The binder covers a largely helical surface of its target, a DUF4442 domain-containing protein from a Saprospiraceae bacterium, where aromatic and leucine side chains lie among lysines and arginines. All structures and outcomes here are computed, and none has been confirmed by experiment.

Target sequence: MKKLAFKVNNRFWFFLFTLKKLPSLWFWGVRVIQCNEKSCSIKIGYSWFTKNPFKSIYFSALSGAGELSTGLLVQNKVNEVGHTSMLVIKAESHFLKKATGNILFTCEEGDKVNDAFQSLRKSGDSLYLVLHSKGYNEDGVEVANFSFTWALKKR

Starting design, a three-helix minibinder of 66 residues: QTFTEEQLDEVYDIGEKAKAKMLPGPGAVEKMLKVLREAMFKVGRKNGISEEQTEKSVKEGLDEFN

A model of the two together, with the target as the first chain:
Amino acid sequence: MKKLAFKVNNRFWFFLFTLKKLPSLWFWGVRVIQCNEKSCSIKIGYSWFTKNPFKSIYFSALSGAGELSTGLLVQNKVNEVGHTSMLVIKAESHFLKKATGNILFTCEEGDKVNDAFQSLRKSGDSLYLVLHSKGYNEDGVEVANFSFTWALKKR
Amino acid sequence: QTFTEEQLDEVYDIGEKAKAKMLPGPGAVEKMLKVLREAMFKVGRKNGISEEQTEKSVKEGLDEFN
Repeated sequence: MKKLAFKVNNRFWFFLFTLKKLPSLWFWGVRVIQCNEKSCSIKIGYSWFTKNPFKSIYFSALSGAGELSTGLLVQNKVNEVGHTSMLVIKAESHFLKKATGNILFTCEEGDKVNDAFQSLRKSGDSLYLVLHSKGYNEDGVEVANFSFTWALKKR
Repeated sequence: QTFTEEQLDEVYDIGEKAKAKMLPGPGAVEKMLKVLREAMFKVGRKNGISEEQTEKSVKEGLDEFN
């Protein structure tokens, strides 16, 4: 596995990254479990900061963790090749079961990200990249899934 | 890197303990950054890292995401 250009797998660096750039996720206690060029897994748990009125995780907190699992794959590639903007322009969500306890969001589409960046060859090139994230509880049951459409533009 | 992964884990642990006691609100990010800076100097002194080397690491690490 190729080492990421971004140090997100280190607990200290990820803590600092979220504290400075994504303070909502920092307060929600979002953690990287593993992230490489092919996949990214993000954990979020039930807490005072993530709760909803129904003793489960707030849907926006789930969405934040899910988005990050896709966004770190894209961000790592931007850090590797440079000169590329990235922005989510569309999100779709499906909530299948109440999200109790710890939920692991995984995006396995790193190869799709790599292929998309090969198409961005010249300044001004752009494309839409749809990435999916699935959230599993501690029993291995899928509780939610998301798709995020990333607008990528080579500068 | 001047600090080892194990030493950075110790700084992380100090930060997490401080976070558990922190009230959310204005200035929380700056307060936590101060906690992490102080923790890096504490861990650095404990491990024979000069204050000059620690200051360089603090500046590079805490400024990396600006």

Each variant is compared with the parent sequence, meaning the best design so far.

Binder Glu16, in helix 1, packs against target Phe15 and forms a salt bridge with target Arg31. True or false: Glu16→Ala changes predicted binding very little.

Result: True. Alanine only grazes Phe15 and cannot pair with Arg31, so the salt bridge appears dispensable. The parent sequence stays.

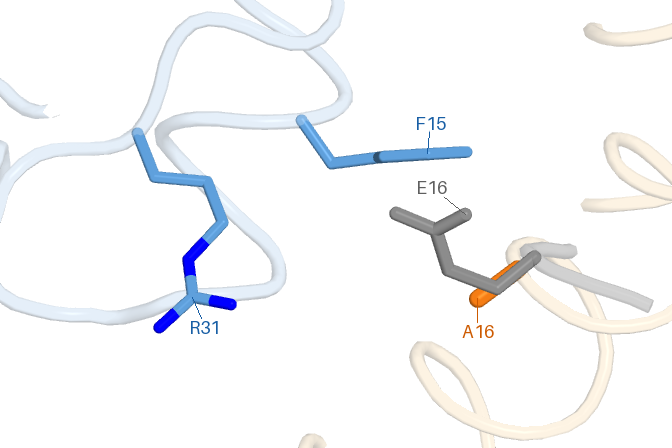
Glu16→Ala beside target Phe15 and Arg31, with the old side chain gray, the new one orange and target residues blue. Only one of the repeated predictions is pictured each time, with dashes for its possible hydrogen bonds; the text follows the consensus of the predictions, so the two can differ.

Binder Lys19, also in helix 1, lies against target Phe15 and Trp26 and hydrogen-bonds to the Trp26 backbone. What is the net effect of Lys19→Leu on modelled binding?

Result: A net loss, and the edit is dropped. Leucine touches target Trp26 and Phe27 but leaves Phe15. Its side chain cannot donate a hydrogen bond, and the new nonpolar contact probably fails to compensate.

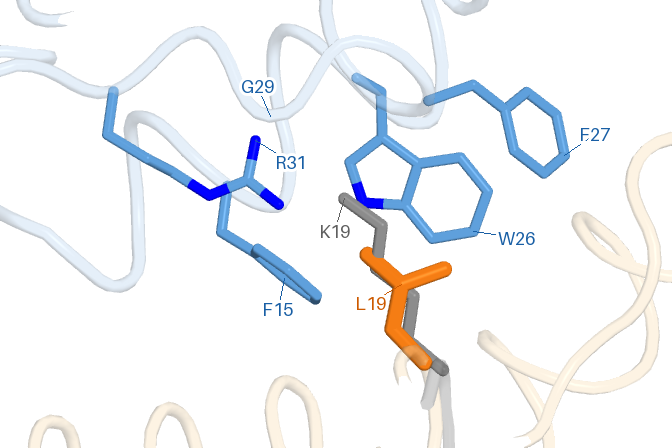
Lys19→Leu with target Phe15, Trp26, Phe27 and Arg31.

Binder Leu8, in helix 1, rests on target Phe12 and Trp13. Say whether Leu8→Val hurts or helps predicted binding.

Result: It hurts badly and is discarded. No reliable placement of the binder emerges, so there are no new contacts to read. Valine is shorter and less suited to a helix, and may not reach both rings.

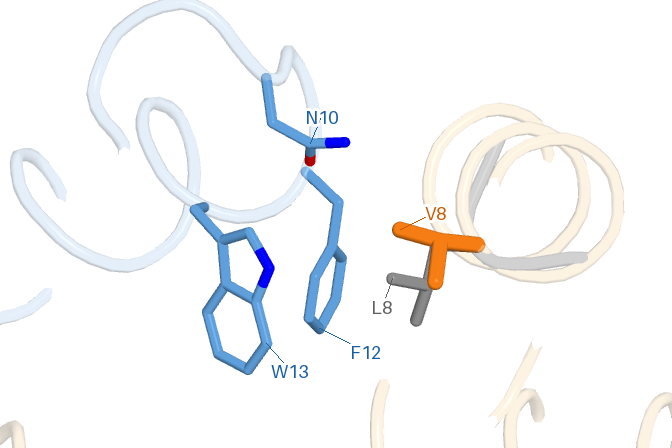
Leu8→Val laid onto the parent's pose, with target Asn10, Phe12 and Trp13.

Does Glu16→Met, replacing the binder glutamate that meets target Phe15 and Arg31, bring about stronger predicted binding?

Result: No; it roughly matches the parent sequence, which is retained. Methionine keeps the Phe15 contact without the salt bridge. Taken with alanine, this suggests that neither charge nor bulk matters much here.

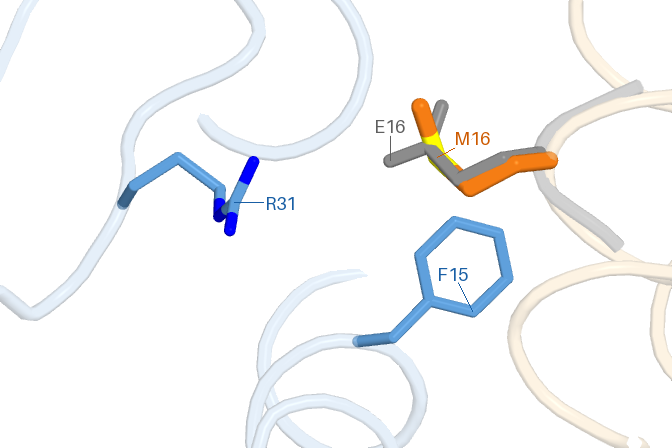
Glu16→Met with target Phe15 and Arg31.

Binder Asp63, in helix 3, only brushes target Lys20. Does Asp63→Asn confer improved recognition of the target in the model?

Result: Yes, predicted recognition improves, and this variant becomes the parent sequence. Asparagine also just brushes Lys20, while neighbouring binder Glu64 now leans on target Trp13. Removing a negative charge may help this end of the binder settle, but the contacts offer no clear explanation.

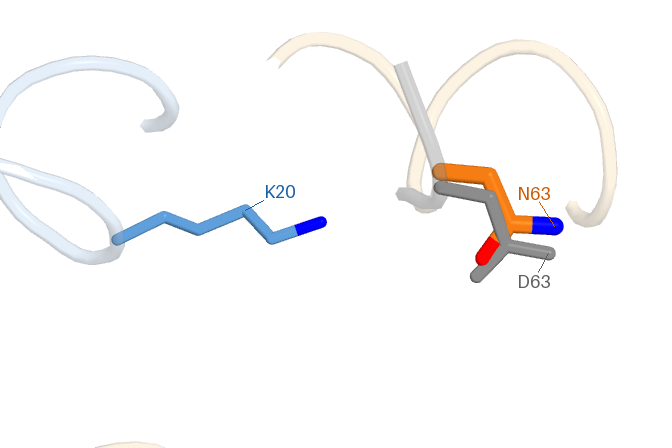
Asp63→Asn with target Lys20.

In the new parent sequence, binder Leu8 still sits on target Phe12 and Trp13. Characterise the predicted binding outcome of Leu8→Val in this background.

Result: Severely impaired, again without a trustworthy pose, and the edit is rejected. Asn63 does not offset what is probably too short a side chain at position 8.

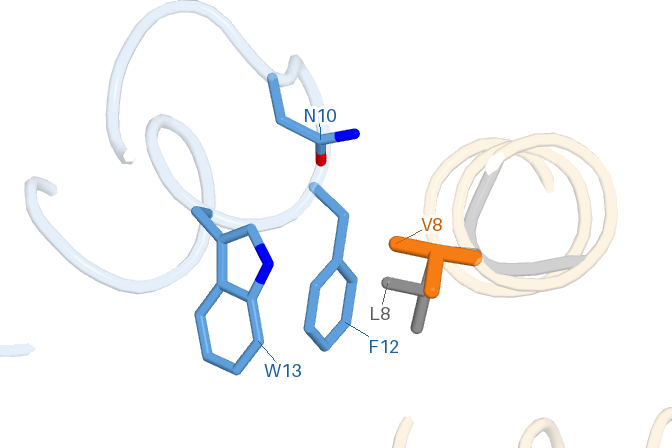
Leu8→Val laid onto the pose of the Asn63 parent, with target Asn10, Phe12 and Trp13.

Binder Phe65, in the C-terminal tail, contacts target Leu4, Trp13, Leu16, Phe17 and Lys21, and makes a backbone hydrogen bond to Lys21. True or false: Phe65→Val leaves modelled binding nearly unchanged.

Result: False; it deteriorates, so phenylalanine stays. Valine touches target Leu16, Phe17 and Lys20 but loses the other partners and the hydrogen bond, and binder Glu64 leaves target Trp13. A large ring seems better able to span this broad hydrophobic patch.

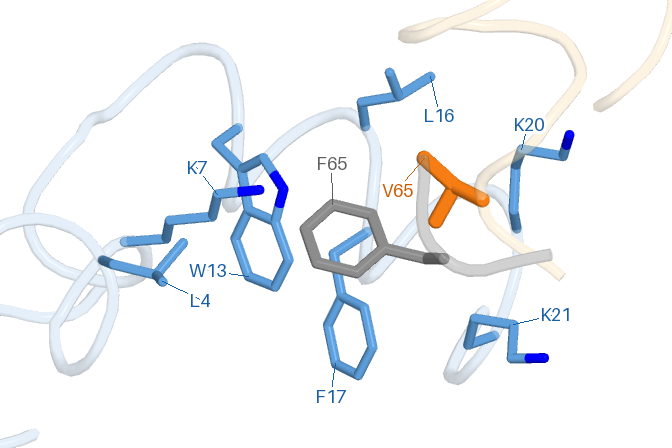
Phe65→Val with target Leu4, Trp13, Leu16, Phe17, Lys20 and Lys21.

What is the net effect on predicted binding when Leu8→Ala replaces the binder leucine lying on target Phe12 and Trp13?

Result: A large net loss, and the variant is set aside. Alanine keeps only Phe12, and the binder shifts. Binder Glu5 gains a salt bridge with target Arg11, but binder Pro24 and Leu33 come away from target Phe49 and Leu19, respectively. Leucine's reach probably helps hold the whole binder in register.

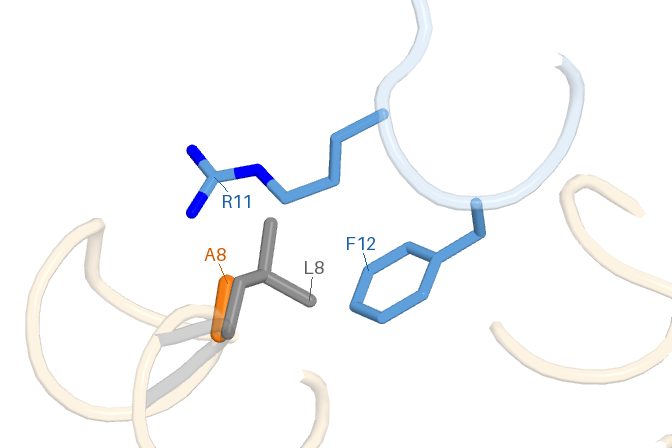
Leu8→Ala with target Arg11 and Phe12, the old binder laid onto the new pose.

Say whether Lys19→Glu hurts or helps modelled binding, given that this binder lysine touches target Phe15 and Trp26 and bonds to the Trp26 backbone.

Result: It hurts greatly and is not kept. Glutamate stays on Trp26 and forms a salt bridge with target Arg31, yet both it and binder Glu16 lose Phe15. Like leucine, it gives up the backbone hydrogen bond, which points to lysine's long chain and donor tip as the useful features.

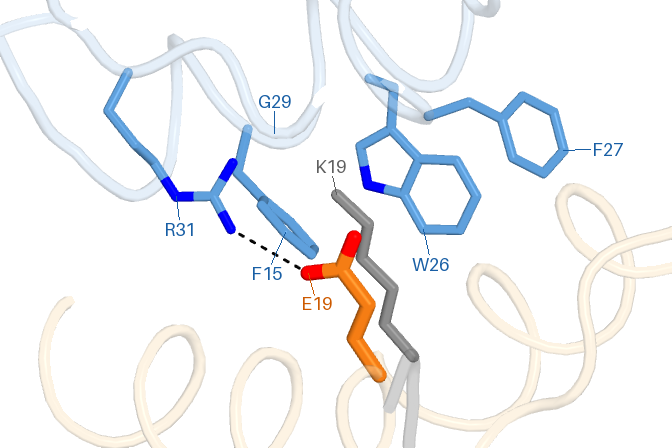
Lys19→Glu with target Phe15, Trp26, Phe27 and Arg31.

Binder Gln53, in helix 3, makes no lasting contact with the target. Does Gln53→Glu bring about stronger predicted binding?

Result: No; it is about level with the parent sequence, which stands. Glutamate finds no steady partner either, so the added charge is probably too remote to matter.

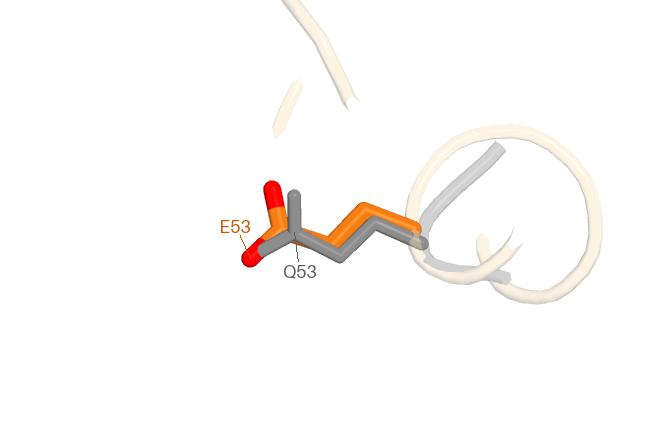
Gln53→Glu, with no target residue close enough to be drawn.

Binder Val11, in helix 1, packs against target Phe12. Does Val11→Glu confer better predicted recognition of the target?

Result: No, it worsens sharply, and valine stays. The model cannot place this variant with confidence. A likely cause is the cost of burying a carboxylate against an aromatic ring, in place of a nonpolar side chain.

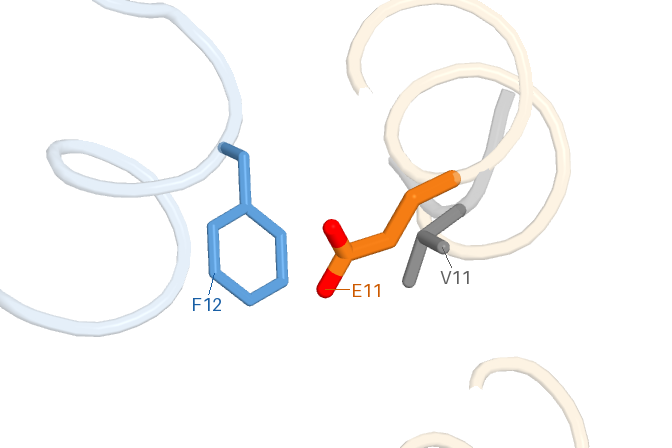
Val11→Glu laid onto the parent's pose, with target Phe12.

Leu8→Phe puts a ring where binder leucine meets target Phe12 and Trp13. Characterise the modelled binding outcome.

Result: Impaired, so the parent sequence is unchanged. Phenylalanine touches Phe12 but not Trp13, and binder Glu64 trades its packing on Trp13 for a hydrogen bond. In this background, the stiffer, bulkier side chain seems to leave Trp13 less well covered.

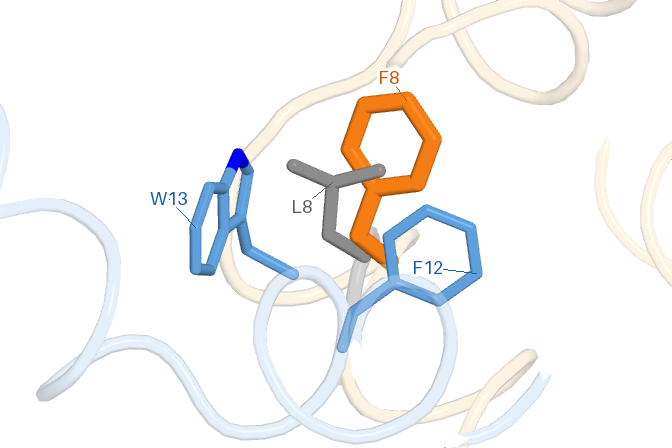
Leu8→Phe with target Phe12 and Trp13.

Binder Leu36, in helix 2, rests on target Phe15. True or false: Leu36→Glu makes little difference to predicted binding.

Result: False; it declines, and the edit is dropped. Glutamate touches target Phe15 and Leu16, and binder Met22 and Met40 gain aromatic contacts. However, binder Leu62 loses its backbone hydrogen bond to target Lys20, and binder Glu64 and Phe65 lose some packing. A charge in such nonpolar surroundings probably costs more than the new contacts repay.

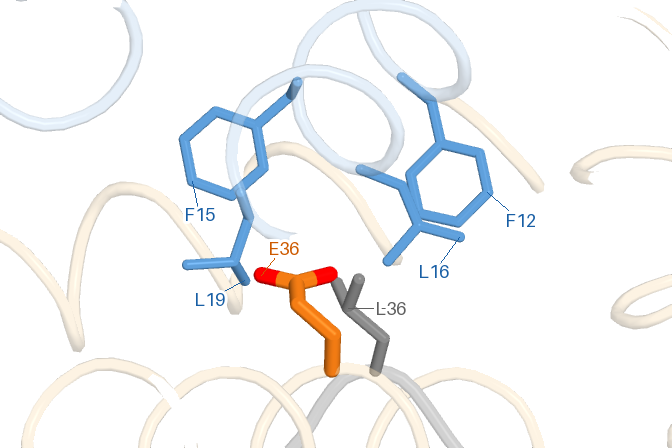
Leu36→Glu with target Phe12, Phe15, Leu16 and Leu19.

Binder Gly61, in helix 3, makes only glancing contact with target Trp13 and Leu16. What is the net effect of Gly61→Val on predicted binding?

Result: A net gain, and this variant becomes the parent sequence, retaining Asn63. Valine packs against target Phe12 and Trp13, the rings that binder Leu8 also touches. It probably fills a hydrophobic gap that glycine, having no side chain, leaves open.

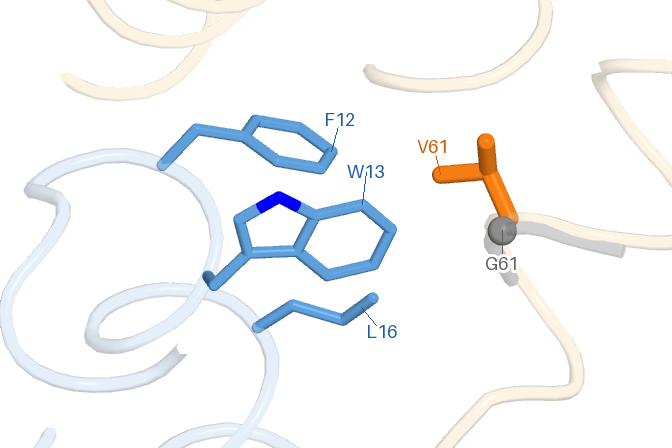
Gly61→Val with target Phe12, Trp13 and Leu16.

Binder Leu33, in helix 2, lies against target Leu19. Say whether Leu33→Glu hurts or helps modelled binding.

Result: Neither, so leucine stays. Glutamate gives up Leu19 and forms a salt bridge with target Lys20. The two interactions may be of similar worth, and unlike at binder position 36, the new charge finds a partner.

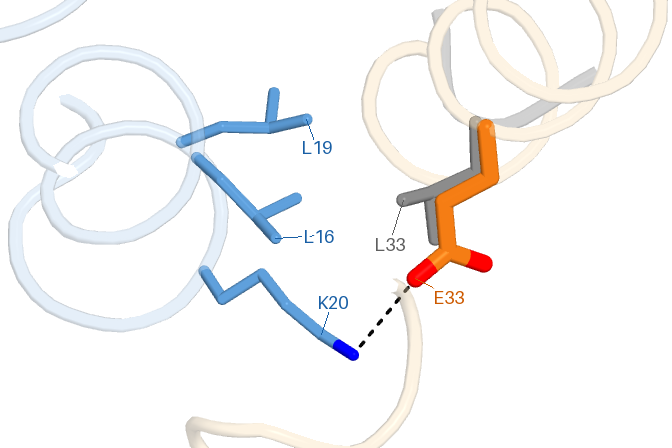
Leu33→Glu with target Leu16, Leu19 and Lys20.

Binder Leu8 now shares target Phe12 and Trp13 with binder Val61. Does Leu8→Phe bring about stronger predicted binding in this setting?

Result: No; it about equals the parent sequence, which is kept. This time phenylalanine contacts both rings. Only Gly61→Val separates this variant from the earlier Leu8→Phe, so the valine may reshape the local packing enough to accommodate it.

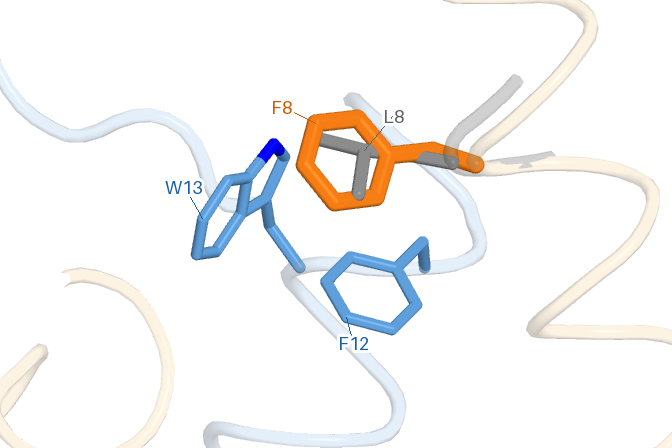
Leu8→Phe in the Val61 background, with target Phe12 and Trp13.

The best design overall carries Asp63→Asn and Gly61→Val. Its modelled interface is confident, and it is predicted to bind far better than the starting design.

Final sequence: QTFTEEQLDEVYDIGEKAKAKMLPGPGAVEKMLKVLREAMFKVGRKNGISEEQTEKSVKEVLNEFN

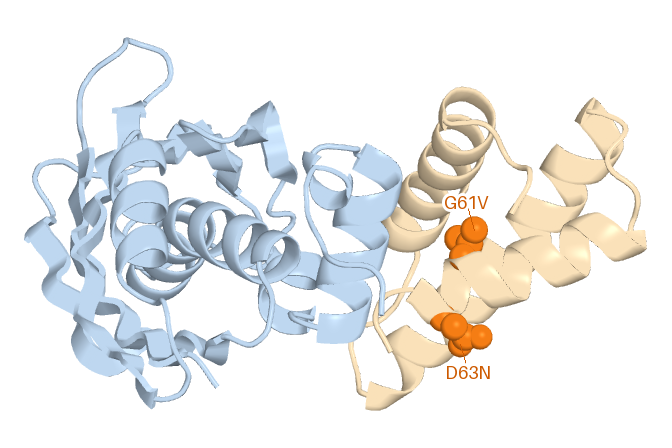
The whole final complex, with the target pale blue, the binder pale orange and the side chains that differ from the start shown as orange spheres.

For this target, the predictions favor close nonpolar packing around its Phe12, Trp13 and Phe15. On the binder, that means leucine at 8, valine at 11 and 61, and leucine at 36. Phenylalanine at 8 is tolerated alongside Val61 but adds nothing. They also favor the large ring of binder Phe65 over target Trp13, Leu16 and Phe17, and binder Lys19 for its hydrogen bond to the target Trp26 backbone. Asparagine is preferred to aspartate at binder position 63, for reasons that remain unclear.

Binder positions 16, 33 and 53 accept the substitutions tried. Binder Tyr12, Pro24 and Met32 also pack against the target's aromatic residues, but their importance is untested. The predictions argue against shrinking binder positions 8 or 65, placing glutamate at 11 or 36, or giving up Lys19, even for a new salt bridge.